Substitutions in a minibinder against a DUF6292 domain-containing protein

The target is a DUF6292 domain-containing protein from Pseudonocardiaceae.

Target sequence: MTVVVPLPTDQQAAVHLLHGYLTDVAAALGVGPESCTVDQDTPVSAYLALDTHLPTHPDRDLALLWDERTGWAAAVETHSGEDLIVVDHLDDPDLLPPPHRVARFVRTLHTEGPRHRDPRHHRTATTHAALARLLRRRPNPDLAPGRHAHPAGIAAAG

Starting binder sequence: NNSGPRVRLSPIHRPSARLQRLLRQLKRALREAEASGDEEAAAELRELVDEFTAVGEAMFRAEAQ

Predicted starting complex, target first:
């Protein structure tokens, strides 16, 4: 019988705040929360499925990956269901940029193609408390340009 | 330099990635049924898309606890 150990409040706070951030990023990209998952084991990571393809990879679905050590990356799905091919990293000084900057990254991938950049961030994985503090210090959401999907931009037409 | 590193998706992420692949396949089938005028298939596919979208939303919300 596994003993139930209370989870630290820092872990619950970090996971909760990260889910809120990912919901806002997904909305900026025109997908719903069903597209997101979080792996709360260290290093904390996230996966976000998109409903679009890069012109450079027309037969592979585009996804975003986030990792607390390296930040945002763009990847294309393989048909194995287990592997992705990383095609770029977001070059942003913020590990957790506002959702509109993540959306701009994706638009740039579509218009200019992936740049195959290395990660800008090389953080050591930290505690859930440190991640929660970073998430609490995110820029005010009123700085985001919009919280609705724009079909005129990078269309994820259904 | 068009190659990128392959990364293995975490076992935690794989179920969501598979659900999203299924959802994309269902959405494509729905568009095809609508384009061909197959309203019976389209109605069934809309229902499946809605159901699996709701499953994915519930999974994400459960993770947030």
């Amino acid at each position: 019988m596994t003993v139930v150990v209370p989870l630290p409040t820092d872990q619950q706070a970090a996971v909760h705040l990260l889910h809120g951030y990912l919901t806002d990023v997904a909305a900026a990209l025109g997908v719903g929360p069903e597209s997101c998952t979080v792996d709360q084991d260290t290093p904390v990571s996230a996966y976000l499925a998109l409903d679009t393809h890069l012109p450079t990879h027309p037969d592979r679905d585009l996804a975003l990956l986030w990792d607390e050590r390296t930040g945002w990356a763009a990847a294309v799905e393989t048909h194995s269901g287990e592997d992705l091919i990383v095609v770029d990293h977001l070059d942003d000084p913020d590990l957790l940029p506002p959702p509109h900057r993540v959306a701009r990254f994706v638009r740039t991938l579509h218009t200019e193609g992936p740049r195959h950049r290395d990660p800008r961030h090389h953080r050591t994985a930290t505690t859930h408390a440190a991640l929660a503090r970073l998430l609490r210090r995110r820029p005010n959401p009123d700085l985001a340009p919009g919280r609705h999907a724009h079909p005129a931009g990078i269309a994820a037409a259904g | 330099n068009n190659s990128g590193p392959r990364v293995r998706l975490s076992p935690i992420h794989r179920p969501s990635a598979r659900l999203q692949r299924l959802l994309r396949q269902l959405k494509r089938a729905l568009r095809e049924a609508e384009a061909s005028g197959d309203e019976e298939a389209a109605a069934e596919l809309r229902e499946l898309v809605d159901e699996f979208t709701a499953v994915g939303e519930a999974m994400f919300r459960a993770e947030a606890q």

All structures here are models, and every effect on binding is a prediction drawn from them, not a measurement.

The first variant combines H13R and F60L, and the predicted effect is strongly negative. In the starting binder, His13 of the first helix hydrogen-bonds to target Thr37 and Ser45 and lies against Tyr47, while Phe60 of the second helix rests on target His19, Pro33 and Cys36. The variant cannot be placed reliably on the target, so neither ring's contribution can be separated. The starting design remains the baseline.

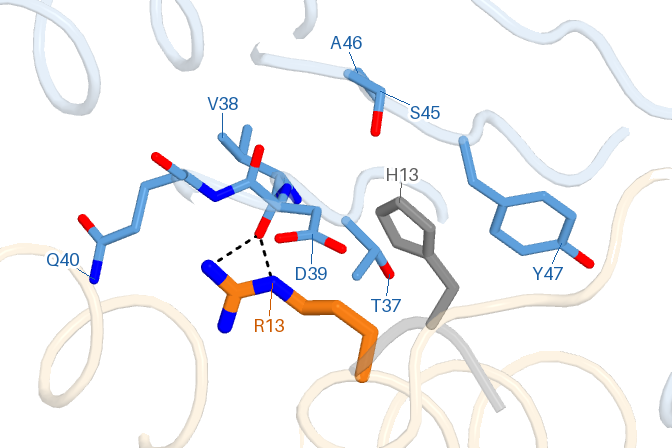
H13R near target Thr37, Ser45 and Tyr47, with the old side chain gray, the new one orange and target residues blue. Dashes in these pictures mark polar contacts in a single prediction; the discussion ignores those that don't recur across predictions.

G56A with E57D, both in the second helix, is predicted to be neutral. The added methyl of Ala56 reaches target Glu34, while the shorter Asp57 stops packing against that residue but keeps a like charge nearby. The baseline is unchanged.

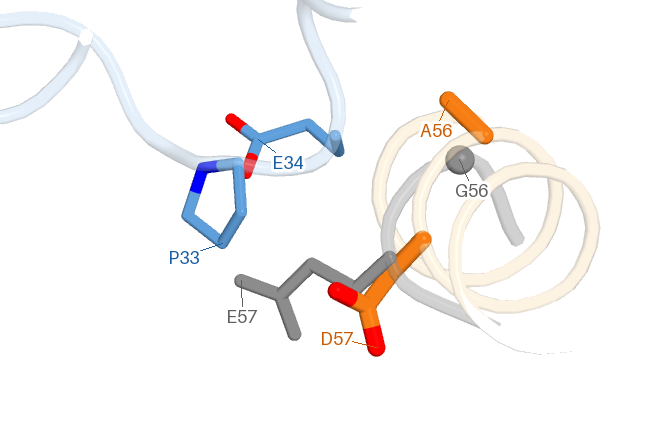
E57D and G56A beside target Pro33 and Glu34.

For N2I, I12P, S16H and Q20M together, the predicted effect is positive. Near the binder's N terminus, Ile2 settles against target His57, Arg60, Val76 and Ile85, where asparagine had no stable contact. In the first helix, His16 adds hydrogen bonds to the target backbone at Glu34 and Cys36, and Met20 trades a hydrogen bond to Glu34 for packing. Pro12 touches target Asp39 as isoleucine did. Added burial and hydrogen bonding plausibly share the credit. This variant becomes the baseline.

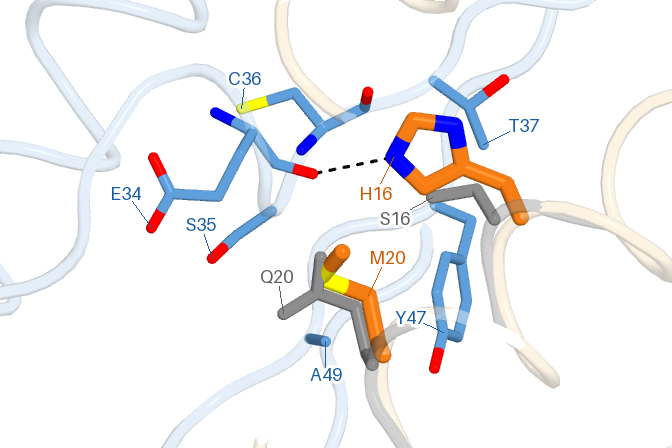
Q20M and S16H with target Glu34, Ser35, Cys36 and Thr37.

A17V with F60L is predicted to be strongly deleterious. Val17 meets target Tyr47 just as alanine did, but Leu60 keeps target His19 and Pro33 while losing Leu22, Cys36 and Thr37. Leucine probably covers too little of the surface that the flat ring occupies, although a cost from valine cannot be excluded.

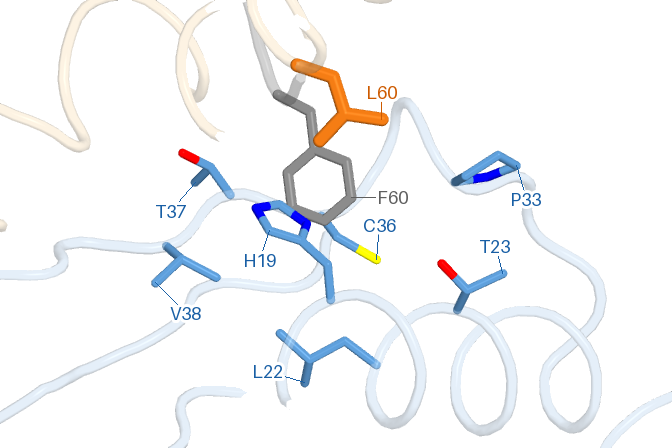
F60L among target His19, Leu22, Pro33, Cys36 and Thr37.

Combining I2W and E57K is neutral in the prediction. Trp2 keeps target Ile85 and reaches Thr78 but gives up isoleucine's other partners. Lys57 removes the like-charge pairing with target Glu34 and touches Pro33. Either both positions are tolerant or their effects cancel, and neither substitution is kept.

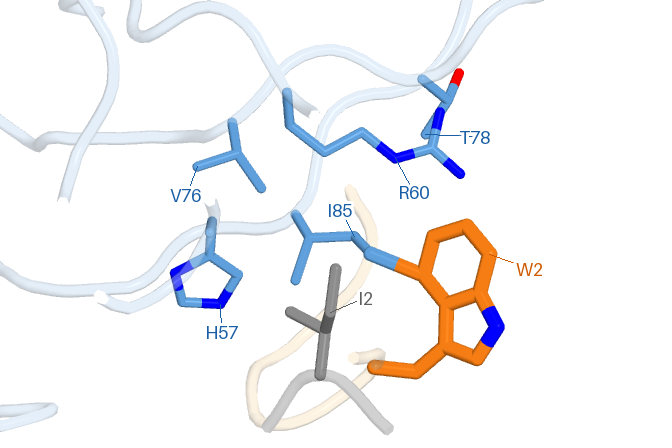
I2W with target His57, Arg60, Val76, Thr78 and Ile85.

R61E and E63S, at the end of the second helix, are together predicted to be beneficial. Arg61 had no lasting partner, whereas Glu61 packs against and hydrogen-bonds to target His19. Ser63 preserves hydrogen bonds to target Thr37 and the Val38 backbone, now also packing on Val38. The backbones of binder Ser63 and Gln65 both bond to target Gln40, suggesting that a small polar residue lets this end sit closer. Both substitutions enter the baseline.

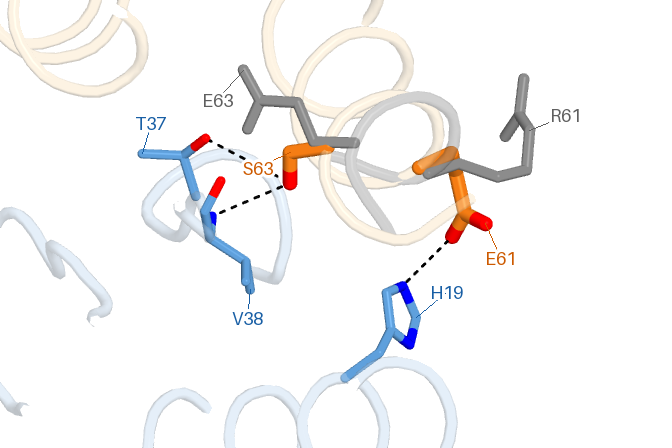
E63S and R61E near target His19, Thr37 and Val38.

The predicted effect of R8Q, S10V, R21K and A64H is strongly negative. Gln8 stays peripheral, Lys21 gains salt bridges to target Asp61 and Glu77, and His64 reaches target Val15. However, Val10 cannot supply serine's hydrogen bond to target Asp39, and binder Ser63 loses its bond to target Thr37. These losses, perhaps with crowding by His64, may outweigh the gains.

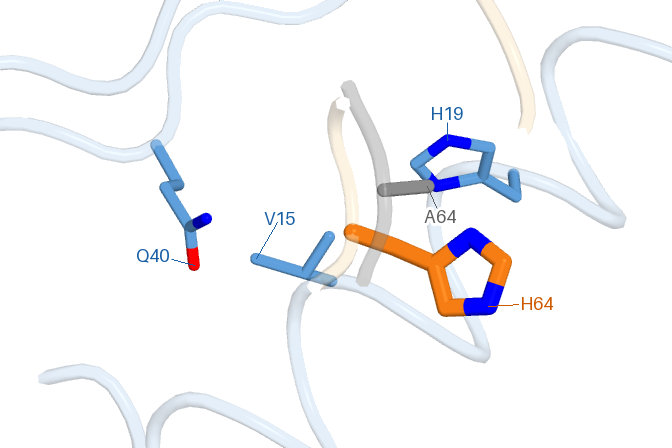
A64H near target Val15, His19 and Gln40.

A variant carrying G4D, R6P, H13S and F60Y is predicted to be deleterious. Asp4 makes little contact. Pro6, a poor residue for a strand, gives up arginine's salt bridge to target Asp83, and Ser13 only grazes the surface histidine covered. Tyr60 keeps most of the ring's packing and adds hydrogen bonds to target His19 and Thr23, so the cost may lie mainly elsewhere.

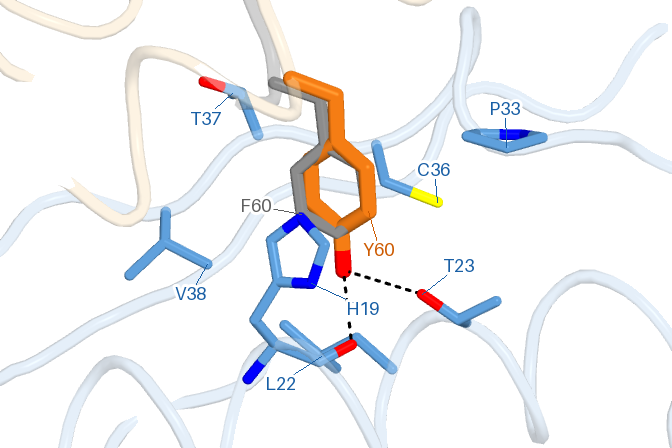
F60Y with target His19, Leu22, Thr23 and Pro33.

P5M with E61S has a neutral predicted effect and is not adopted. Met5 retains the main-chain hydrogen bond to target Val86, though not the packing. Ser61 largely lets go of target His19, which suggests that glutamate's contact there is dispensable and that Ser63 may account for more of the earlier gain.

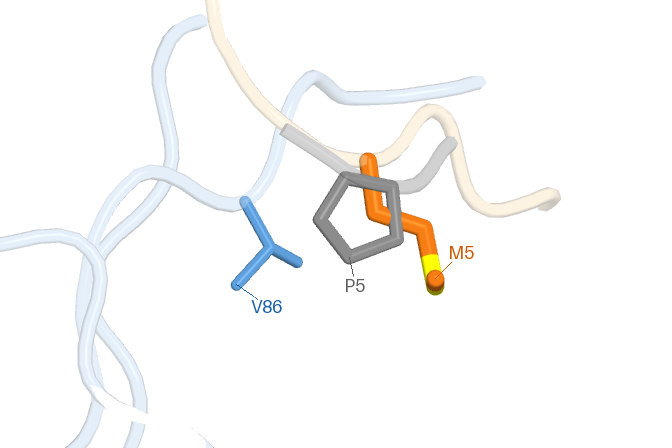
P5M beside target Val86.

S10Q, R28V, F60I and Q65S are jointly predicted to be strongly deleterious. Gln10 loses the hydrogen bond to target Asp39, and the branched Ile60 no longer reaches target Leu22, Pro33 or Thr37. Ser65 drops the backbone bond to target Gln40, while position 28 had little contact to lose. Binder positions 10 and 60 are the likeliest causes.

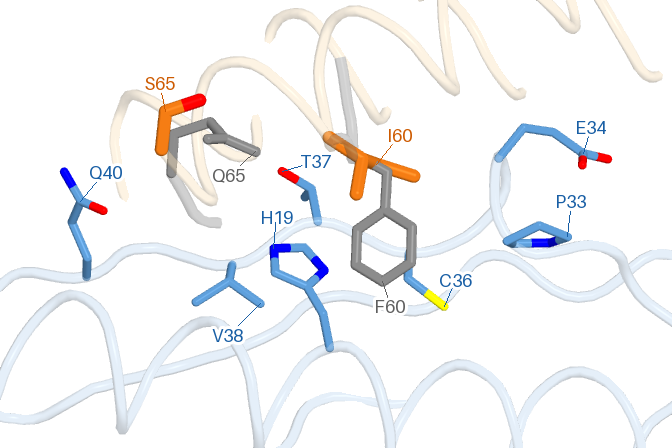
F60I and Q65S with target His19, Pro33, Cys36 and Gln40.

Pairing I2V with Q65S is predicted to be neutral, and the baseline stands. Val2 keeps isoleucine's partners except target Val76. Ser65 here retains the backbone bond to target Gln40, so that bond does not require glutamine.

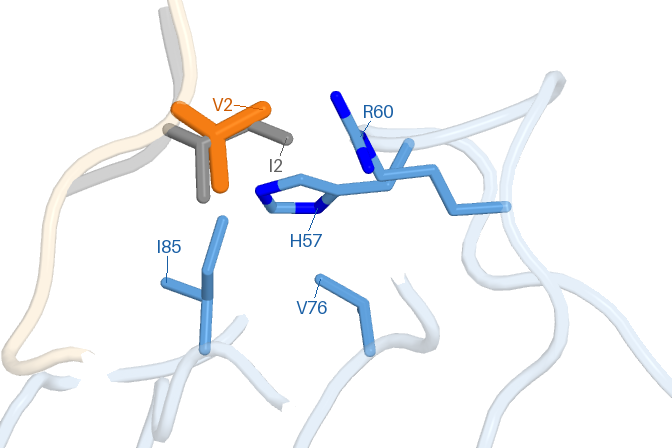
I2V among target His57, Arg60, Val76 and Ile85.

With L9V, H13N, H16N and E57L, the predicted effect is negative. The binder shifts, and Val9 pairs its backbone with target Leu84 instead of Glu82, changing the strand register. Both asparagines hydrogen-bond to target Thr37, but neither reaches Tyr47 as the histidines did. Leu57 packs on target Pro33 and Glu34. Hydrogen bonding alone apparently does not replace the rings, though the shift complicates that reading.

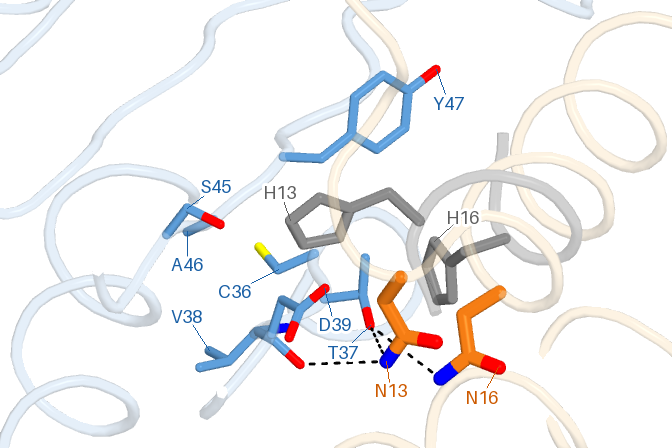
H13N and H16N with target Cys36, Thr37, Asp39 and Tyr47.

The combination of P5D, H16S, M20Q and S63D is predicted to be strongly deleterious. Asp5 keeps the backbone bond to target Val86. Ser16 and Gln20 restore starting residues, and position 16 loses its bonds to the target backbone and its packing on Tyr47. Asp63 holds only the bond to target Val38. The result is consistent with undoing parts of both earlier gains.

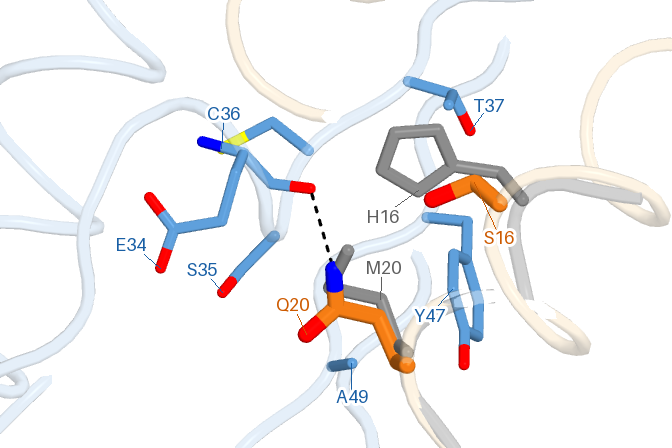
H16S and M20Q with target Glu34, Cys36, Thr37 and Tyr47.

E61R with A64P has a negative predicted effect. Both positions leave target His19, Pro64 touching Gln40 instead, and binder Ser63 loses its bonds to target Thr37 and Val38. Since serine is tolerated at position 61, distortion of the helix end by proline is a plausible cause, although arginine may contribute.

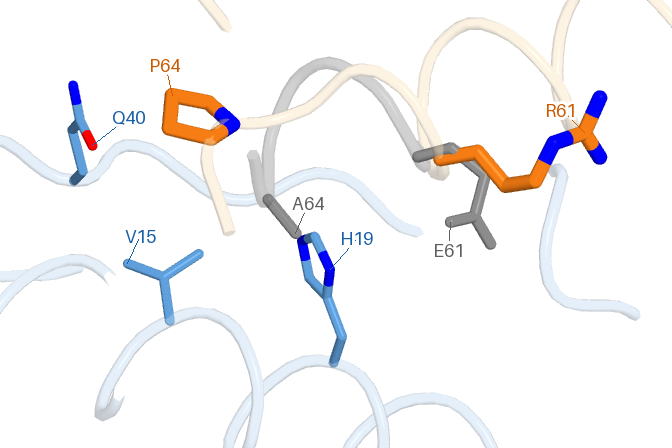
A64P and E61R near target Val15, His19 and Gln40.

For H13N, R24K, F60M and E61A, the predicted effect is strongly negative. Lys24 preserves the salt bridges to target Asp61 and Glu77, while Ala61 has little contact with target His19. Asn13 holds only target Thr37, and Met60 loses target Leu22 and Pro33. Removing both rings probably leaves the helices poorly supported.

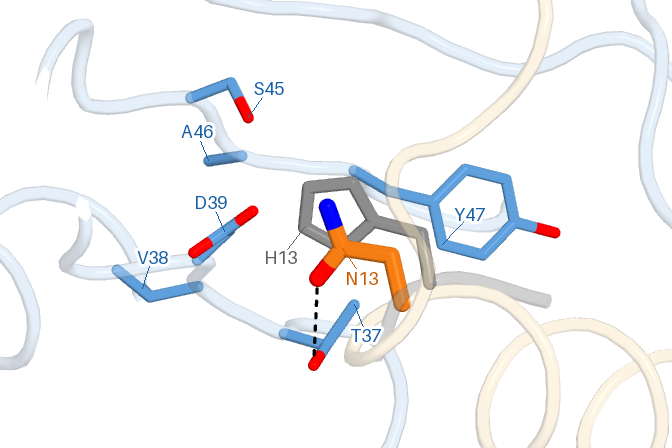
H13N with target Thr37, Ser45, Ala46 and Tyr47.

S3T with H13Y is predicted to be deleterious. Thr3, in the N-terminal loop, picks up target His116. Tyr13 keeps most of histidine's partners and adds hydrogen bonds to the target backbone, yet binder Pro12 leaves target Asp39 and binder His16 leaves target Cys36 and Tyr47. The larger ring may fit at its neighbors' expense.

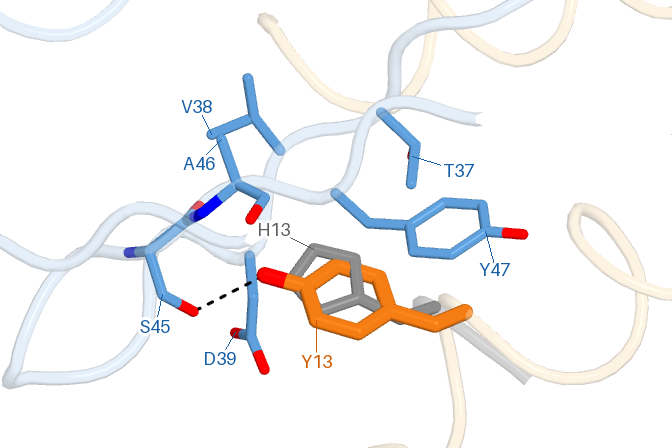
H13Y with target Thr37, Asp39, Ser45, Ala46 and Tyr47.

Together, P5R, P12K, R14Y and R21E are predicted to be neutral and are not retained. Arg5 keeps the backbone bond to target Val86, Lys12 still touches target Asp39, and Tyr14 lies on target Gly81 and Glu82. Position 21 remains marginal. These sites appear to accept very different side chains.

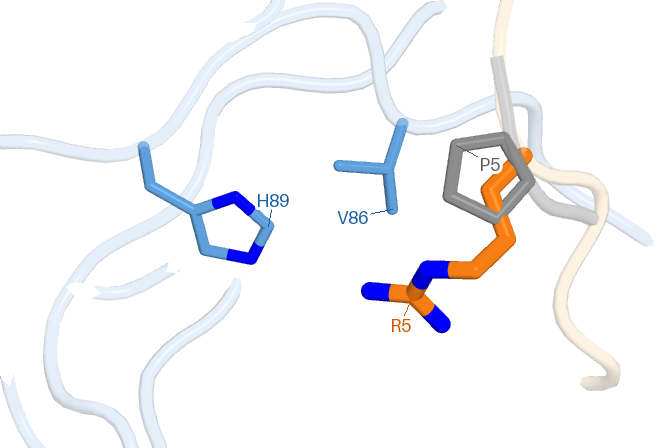
P5R near target Val86 and His89.

The predicted effect of L9D with K27R is strongly negative. Asp9 loses leucine's backbone bond to target Glu82 and its packing on Leu84, and neighboring binder strand contacts loosen. A carboxylate beside target Glu82 and Asp83 is probably repelled. Arg27 keeps the salt bridge to target Glu34 but loses Asp51, which may add to the cost.

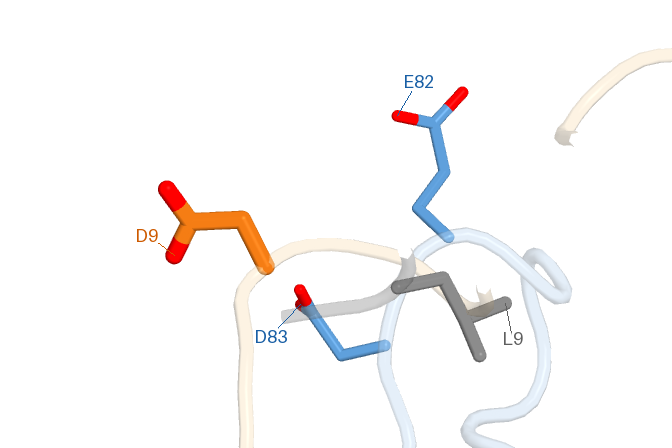
L9D near target Glu82 and Asp83, with the old binder laid onto the new pose.

The best design carries N2I, I12P, S16H, Q20M, R61E and E63S. Its predicted binding is far better than that of the starting design, and its interface is modeled with confidence.

Final binder sequence: NISGPRVRLSPPHRPHARLMRLLRQLKRALREAEASGDEEAAAELRELVDEFTAVGEAMFEASAQ

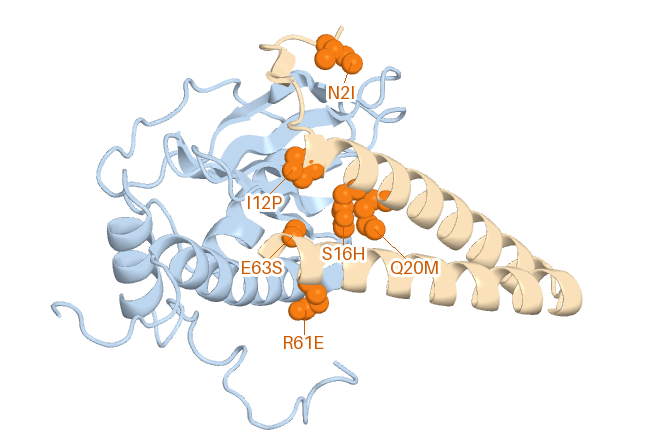
The final complex, target pale blue and binder pale orange, with side chains that differ from the start as orange spheres.

The predictions favor a binder that pairs a short strand with target residues 82 to 86 and lays two helices across the surface around Thr37. Because substitutions came in groups, each preference is an inference. The best-supported anchors are binder His13, a compact polar ring between target Thr37, Ser45 and Tyr47, and Phe60, a flat hydrophobic ring over target His19, Leu22 and Pro33. Binder His16 and Met20 extend this patch, and Leu9 supplies nonpolar packing on target Leu84. Small hydroxyl side chains suit binder positions 10 and 63, alanine suits 64, and basic residues at 24 and 27 complement target carboxylates. Binder position 2 accepts hydrophobic residues of varied size, while 5, 12, 14, 57 and 65 look permissive. The predictions argue against replacing His13, putting a nonaromatic residue at 60, shrinking His16, placing an acid at 9, or introducing proline at 6 or 64.